# Reading a nanobody interface with an ABM domain-containing protein

The nanobody in this series covers a mostly helical surface of its target, an ABM domain-containing protein. The helices present a mix of hydrophobic and polar side chains, and a loop rich in polar and charged residues borders them.

Target sequence: MYASTFIFAKKQFDDEFHRLDQAIIKIARNIKGYVGEESWENPETGLISNVYYWESLEALHELMQHPTHKQAKASQNLWLNGYRVIISEIIHTYGDDQFPHPIATQHTPPTTGNTSTGAD

Starting nanobody: EVQLVESGGGLVQPGGSLTLSCAASGFTFSDYIMAWYRQAPGKKRELVAGITSSGSTGYADSVKGRFTISRDNAKNSVYLQMNSLRAEDTAVYYCAAWRIVDDDDVEIFLYWGQGTLVTVSS

The predicted pose of the binder on its target:
């Protein structure tokens, strides 16, 4: 299981940004292997972190290859003052389930030995 | 029929200025994001400047403070004012228009002009 974390600084968000953001979410949710998403904002810095969860790198690459996503990335400076993407392999997850989360708690750690591709 | 027609390219000395224009037809201009891209020999096409339908603008770092994008919805036109031109600005400049439609499926409409050559040379 993988996470793609998109961290960005807000410059300006207009109606076109919100339409684009909703379009990217809809595309992601329609990809086989999409698990879920969450969004966080740091109130001190104003940085926003959008995290997408994927069953495979192939599913993540399908989003990255989508024409709408490519155009959004090429035009990001219309709305953003910078960004960072982090691609992570999730080795294990656990918690007490006191709040809902898109990633289910694992009771048995996954077997190590997967070869991670250097996608992106 | 969608058309984007660029004009205003030419030969200019370093430090000079040019204004590029793009006249659009065949779509509702005020609904589209308008942009200028450029492609230098041996390089990938890159975004130079963009302007949203609400007037928000964005610039490549290499042109900030030197280039200004504007649009005139009454004339269905987008402009690029290029000041303090440098040899590295030499490229074919392309007008682009794009929007997203999110009905049943997400679709992108993206149109390109034919390009206009800008040469910055002493």
């Amino acid at each position: 299981m993988y996470a793609s974390t998109f961290i960005f600084a807000k410059k300006q968000f207009d109606d076109e940004f919100h339409r684009l953001d909703q379009a990217i979410i809809k595309i992601a949710r329609n990809i086989k292997g999409y698990v879920g998403e969450e969004s966080w904002e740091n109130p001190e810095t104003g940085l926003i972190s959008n995290v997408y969860y994927w069953e495979s790198l192939e599913a993540l690459h399908e989003l990255m290859q989508h024409p709408t996503h490519k155009q959004a990335k090429a035009s990001q400076n219309l709305w953003l003052n910078g960004y960072r993407v982090i691609i992570s392999e999730i080795i294990h997850t656990y918690g007490d389930d006191q709040f809902p989360h898109p990633i289910a708690t694992q009771h048995t750690p996954p077997t190590t030995g997967n070869t991670s591709t250097g996608a992106d | 029929e969608v058309q984007l027609v660029e004009s205003g390219g030419g030969l200019v000395q370093p430090g000079g200025s040019l204004t590029l224009s793009c006249a659009a037809s065949g779509f509702t201009f005020s609904d589209y994001i308008m942009a200028w891209y450029r492609q230098a020999p041996g390089k990938k096409r890159e975004l130079v400047a963009g302007i949203t339908s609400s007037g928000s603008t964005g610039y490549a770092d290499s042109v900030k403070g030197r280039f200004t994008i504007s649009r005139d919805n009454a004339k269905n036109s987008v402009y690029l004012q290029m000041n303090s031109l440098r040899a590295e600005d030499t490229a074919v400049y392309y007008c682009a228009a794009w929007r997203i439609v999110d009905d049943d499926d997400v679709e992108i409409f993206l149109y390109w002009g034919q390009g206009t050559l800008v040469t910055v040379s002493s």

All structures and outcomes here are computer predictions, with binding judged by a model's scoring of the interface and never measured. Residues are numbered sequentially along each chain, not by an antibody scheme. Each design makes one or more swaps in the working design, which is the best nanobody so far.

At the start, the binder's CDR2 loop hydrogen-bonds to target K11, Q12, D14, E16 and N77. Its CDR3 loop lies across the helices, from target A23 and K26 to Q71 and W79, while I33 of CDR1 rests against target E16 and W79.

## 1. D102T

The CDR3 swap D102T is predicted to be tolerated, with no clear gain. The aspartate forms a salt bridge with target K26, whereas threonine leans on target A23 and hydrogen-bonds to K26 through its backbone. Either the salt bridge is worth little or the new contacts make up for it. The working design keeps D102.

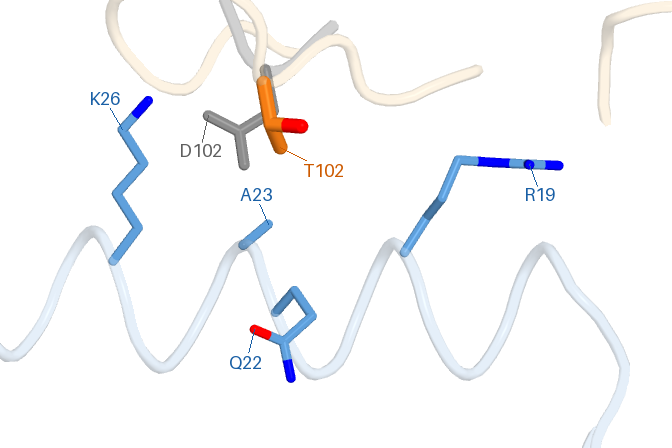
D102T near target R19, Q22, A23 and K26, with the old side chain in gray, the new one in orange and target residues in blue. These views use one predicted model apiece and draw its polar contacts as dashes; the description keeps to bonds found in a majority of the models.

## 2. D105H

Swapping in histidine with D105H leaves predicted binding about the same. Both side chains only graze target K26, so this CDR3 position seems to contribute little. Neighboring binder D104 loses its backbone hydrogen bond to K26 at no evident cost. The swap is not kept.

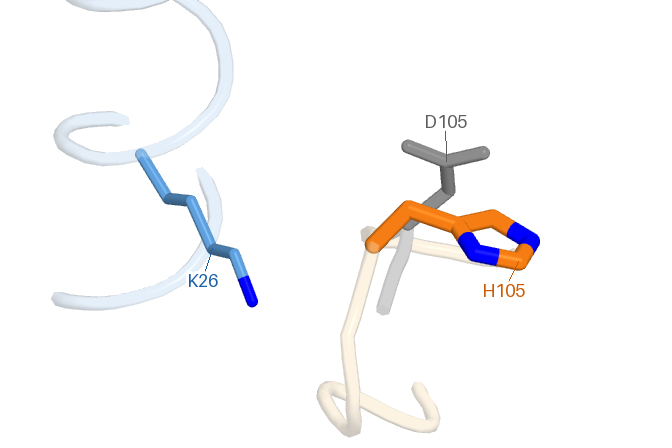
D105H beside target K26.

## 3. S56N

With S56N in CDR2, the nanobody is predicted to bind more tightly. Serine hydrogen-bonds to target Q12. Asparagine does so too, but also lies against Q12 and bonds to its backbone and to target D14. An amide reaches farther than a hydroxyl and has separate donor and acceptor groups, which probably suits this polar loop. This becomes the working design.

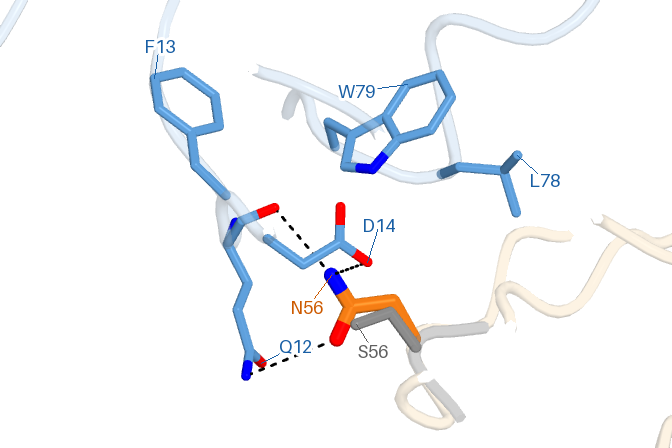
S56N with target Q12, F13, D14, L78 and W79.

## 4. T52V

The CDR2 swap T52V is predicted to be damaging. Threonine hydrogen-bonds to target D14 and E16 while touching L78 and W79. Valine is similar in size and contacts E16 and W79, but has no hydroxyl to offer the acidic side chains. Nearby hydrogen bonds involving backbone atoms also disappear at binder S53, N56 and T57, suggesting that threonine helps seat the whole loop. T52 stays.

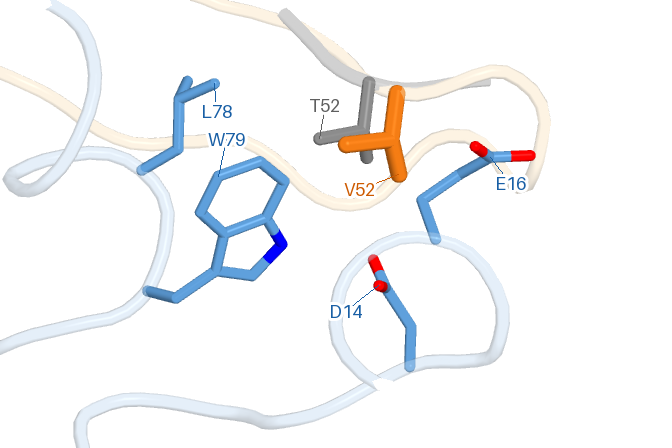
T52V among target D14, E16, L78 and W79.

## 5. W98L

With W98L in CDR3, the design is far inferior by the score. Tryptophan spreads its rings across target Q71, S75 and W79. With leucine, the model cannot place the nanobody reliably, so there are no new contacts to read. The smaller side chain plausibly leaves too much of this surface uncovered. The working design retains W98.

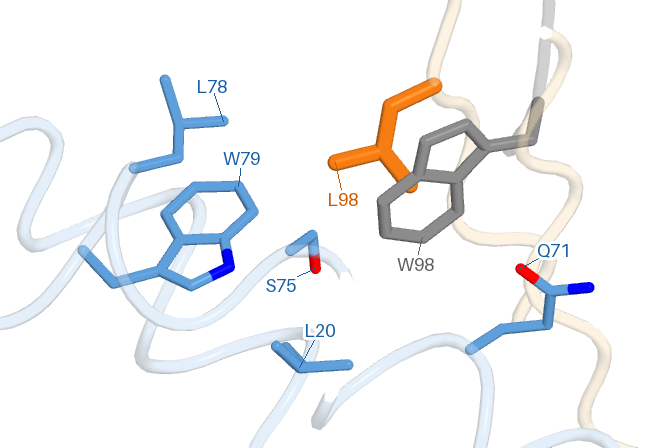
W98L with target L20, Q71, S75, L78 and W79.

## 6. D31Y and G58M

Combining D31Y in CDR1 with G58M in CDR2 gives a nanobody predicted to bind much more weakly. Binder D31 only brushes target E16, and tyrosine finds no stable partner. Binder G58 sits lightly by target K11, N77 and L78, whereas methionine presses against Q12 and F13 in an altered binding pose. Added bulk at 58 may force that shift, but the swaps are not tested separately. Neither is kept.

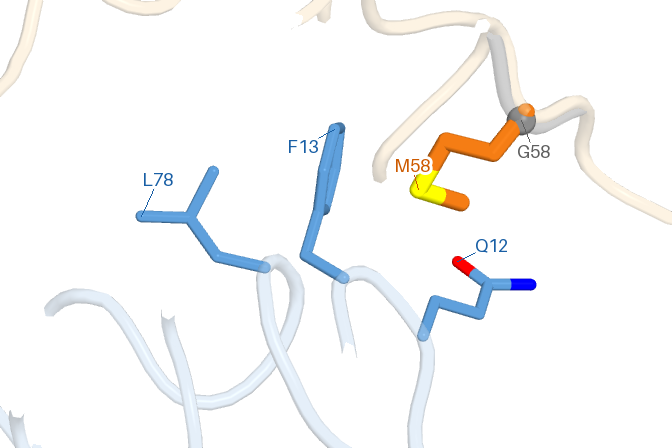
G58M near target Q12, F13 and L78, with the old binder laid onto the new pose.

## 7. I33P

In CDR1, I33P is predicted to be severely damaging. Isoleucine rests against target E16 and W79, while the proline variant yields no trustworthy complex. Proline restricts the backbone and lacks an amide hydrogen, so it may disturb the local fold as well as the contact. I33 remains.

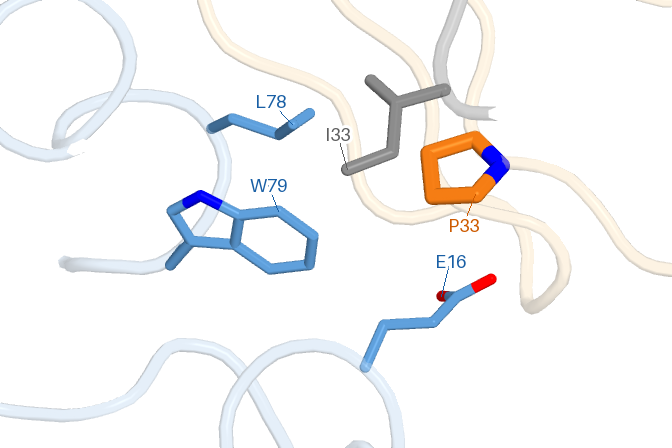
I33P beside target E16, L78 and W79.

## 8. I100V

The CDR3 swap I100V is predicted to be advantageous. Both residues nestle against target L20 and T68, so the contacts do not explain the gain. Valine keeps the branched hydrophobic shape with one carbon fewer and may simply fit more easily. V100 joins N56 in the working design.

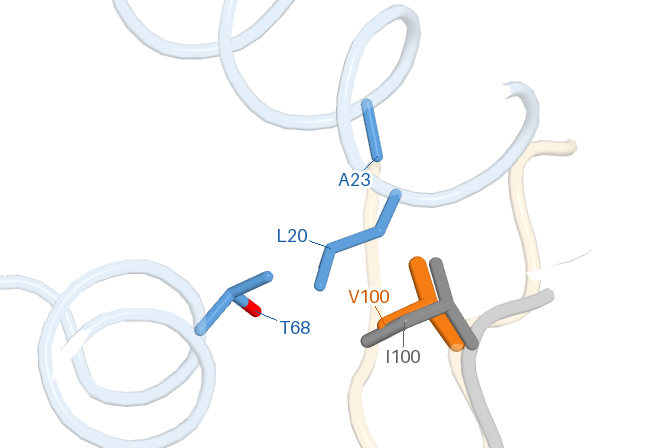
I100V with target L20, A23 and T68.

## 9. I33R and T52K

Together, I33R and T52K make the design far inferior by the score. The original residues both touch target W79, and T52 hydrogen-bonds to D14. In the variant the nanobody docks differently, with arginine forming salt bridges to target D14 and E16, and lysine to D15. Neither holds the W79 contact, and the arginine comes close to the like charge of target R19.

Pairing charges apparently cannot replace the original fit, although the loss cannot be assigned to either swap alone. Both are dropped.

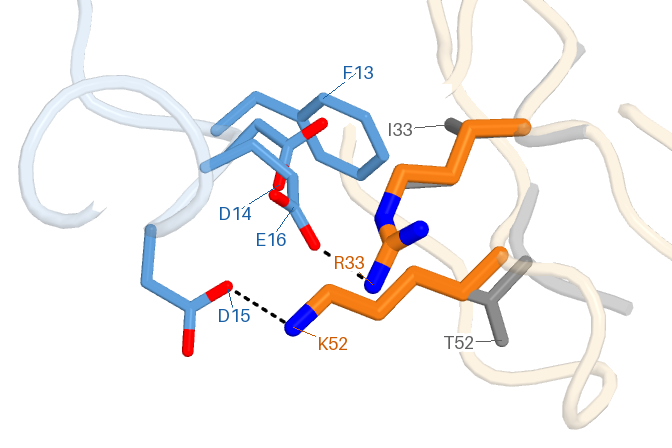
I33R and T52K near target F13, D14, D15 and E16, with the old binder laid onto the new pose.

## 10. D102V and I108L

With D102V and I108L, both in CDR3, the nanobody is predicted to bind more tightly. Valine gives up the salt bridge to target K26 for a nonpolar contact with A23. Leucine meets target P67 and Q71, just as isoleucine does. A better hydrophobic fit along the helices is a reasonable inference, but either swap or both could be responsible. Both enter the working design.

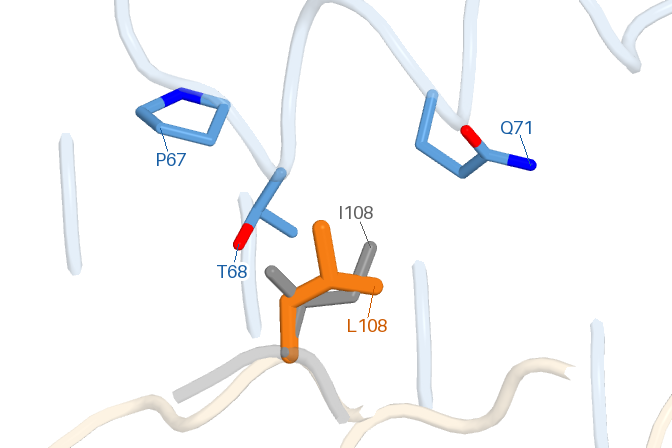
I108L against target P67, T68 and Q71.

## 11. N56S

Returning to serine with N56S is predicted to weaken binding. Serine still touches and hydrogen-bonds to target Q12, but the bonds to the Q12 backbone and to D14 are gone. Binder V106 also loses contact with target T68. This mirrors design 3 and supports the value of asparagine's reach, and N56 stays.

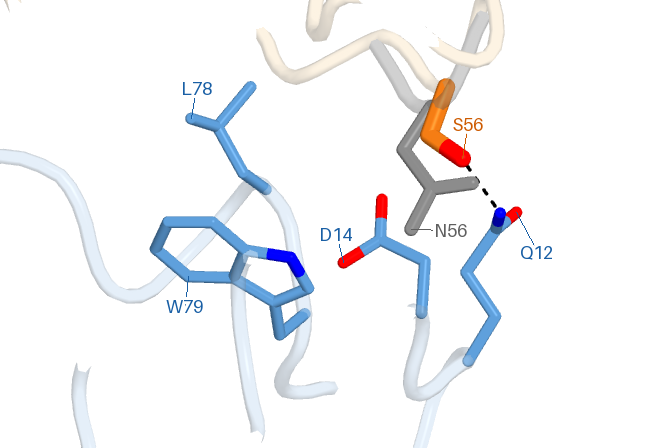
N56S with target Q12, D14, L78 and W79.

## 12. L108A

The L108A design is inferior by the score. Leucine covers target P67 and Q71, whereas alanine scarcely reaches T68. Binder V100 and V106 also lose their contacts with T68, so a larger side chain here may support the surrounding CDR3 packing. This comparison does not tell us whether leucine beats isoleucine. L108 is retained.

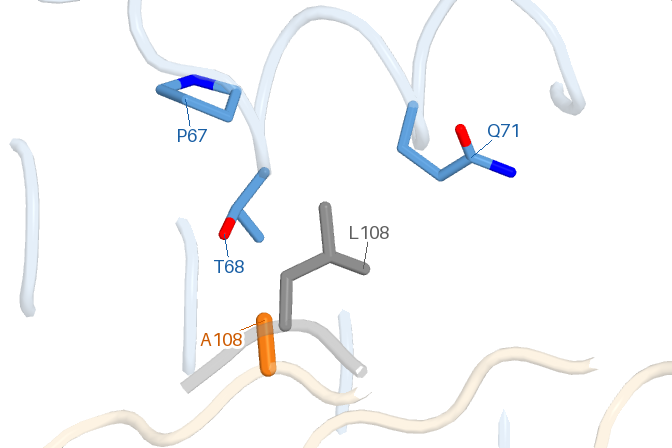
L108A beside target P67, T68 and Q71.

## 13. T57V

In CDR2, T57V is predicted to be tolerated, scoring about level with the working design. This position hydrogen-bonds to target K11 through its backbone, which valine can do equally well. Binder V106 slips away from target T68 without a clear penalty. Compare design 4, where the same chemical change removes a hydroxyl that engages the target. The working design keeps T57.

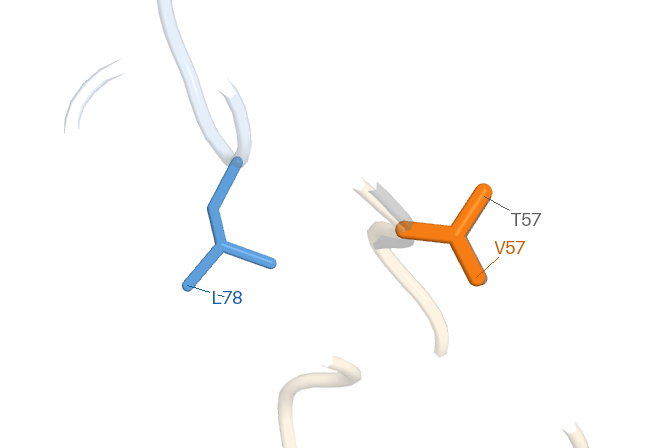
T57V near target L78.

## 14. D31S and S53N

Pairing D31S with S53N leaves predicted binding essentially unchanged. Binder position 31 goes from a glancing contact with target E16 to no steady contact. Binder S53 hydrogen-bonds to E16 through both side chain and backbone, while asparagine only skims it. A new bond from binder N56 to the backbone of target L78 may compensate. Neither swap is carried forward.

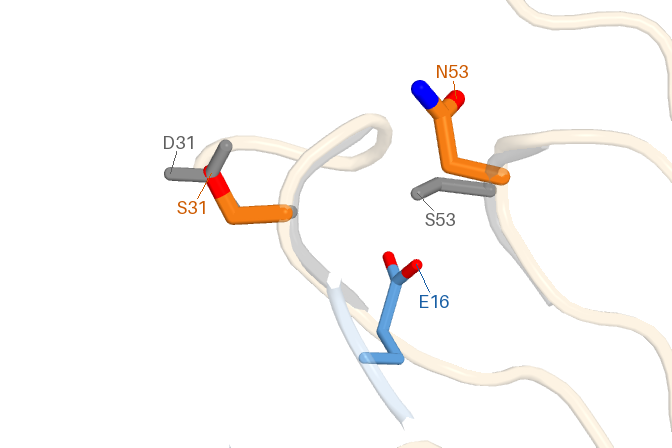
S53N and D31S around target E16.

## 15. G50K

With G50K in CDR2, the nanobody is predicted to bind far more weakly. Glycine makes only faint contact with target L78, and the lysine variant has no dependable pose. A position with little contact can still matter, since glycine may leave room that a long, charged side chain would block. G50 stays.

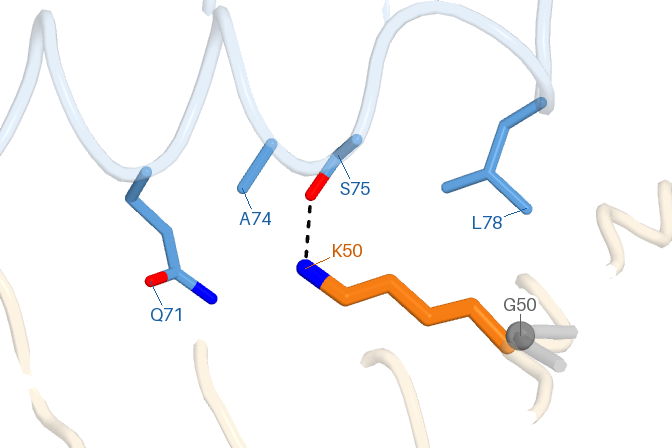
G50K with target Q71, A74, S75 and L78.

## 16. T52H

The swap T52H is predicted to be strongly damaging. Like threonine, histidine hydrogen-bonds to target D14 and touches L78 and W79, and it adds a bond to the L78 backbone. Binder Y37 gains a hydrogen bond to target S75, and binder L110 a contact with Q71.

However, binder N56 loses its bond to the target Q12 backbone, and T57 its bond to K11. The same losses occur with valine in design 4. The larger ring probably unseats CDR2 at a cost the new contacts do not repay. T52 is retained.

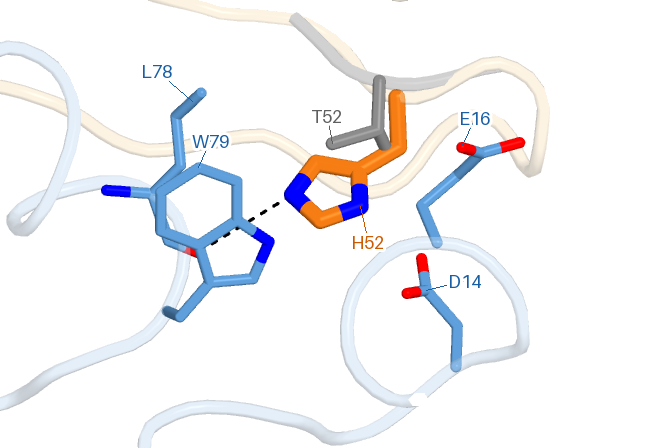
T52H among target D14, E16, L78 and W79.

## 17. N56Q

Lengthening the amide with N56Q gives a design predicted to bind more weakly. Glutamine still lies against target Q12 and bonds to its backbone, and it also reaches the backbone of L78. It gives up the bonds to the Q12 and D14 side chains. Serine also misses D14, which suggests that asparagine has the length this site favors. The swap is not kept.

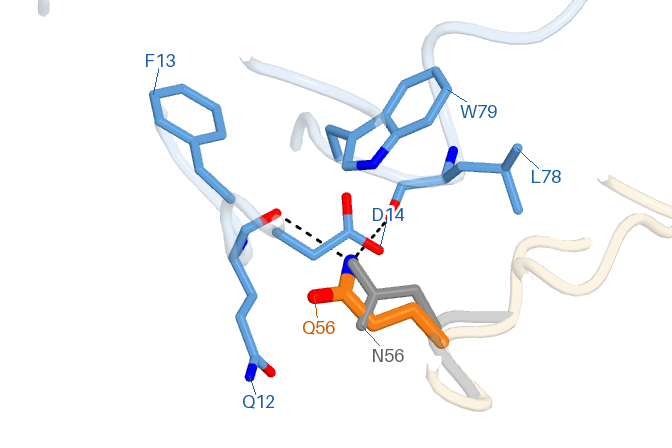
N56Q with target Q12, F13, D14, L78 and W79.

## The resulting nanobody

The best overall is design 10, which carries S56N, I100V, D102V and I108L. It is predicted to bind much more tightly than the starting nanobody, and its interface is modelled with confidence.

Final sequence: EVQLVESGGGLVQPGGSLTLSCAASGFTFSDYIMAWYRQAPGKKRELVAGITSSGNTGYADSVKGRFTISRDNAKNSVYLQMNSLRAEDTAVYYCAAWRVVVDDDVELFLYWGQGTLVTVSS

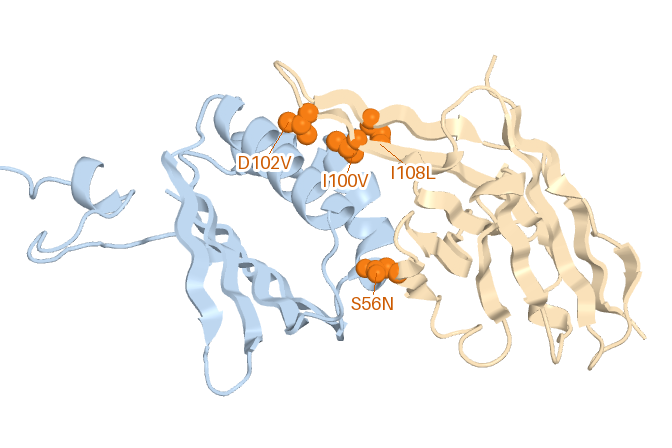
The whole final complex, with the target in pale blue, the binder in pale orange and side chains that differ from the start as orange spheres.

## What this target wants from a binder

Along target Q12, D14 and E16, the predictions favor compact hydrogen-bonding side chains in CDR2, especially threonine at binder position 52 and asparagine at 56. Around target W79, they favor keeping the binder's hydrophobic I33 and broad aromatic W98.

Across target L20, A23, P67 and T68, they favor aliphatic CDR3 residues: valine at 100, and valine at 102 together with leucine at 108. A salt bridge from 102 to target K26 appears dispensable, and binder positions 53, 57 and 105 tolerate the swaps tried.

The predictions argue against shrinking binder W98 or L108, placing proline at 33, or putting lysine at 50. They also disfavor the paired additions of bulk at 31 and 58 and of long positive side chains at 33 and 52. New contacts seem to help when they leave CDR2 seated and the overall pose intact.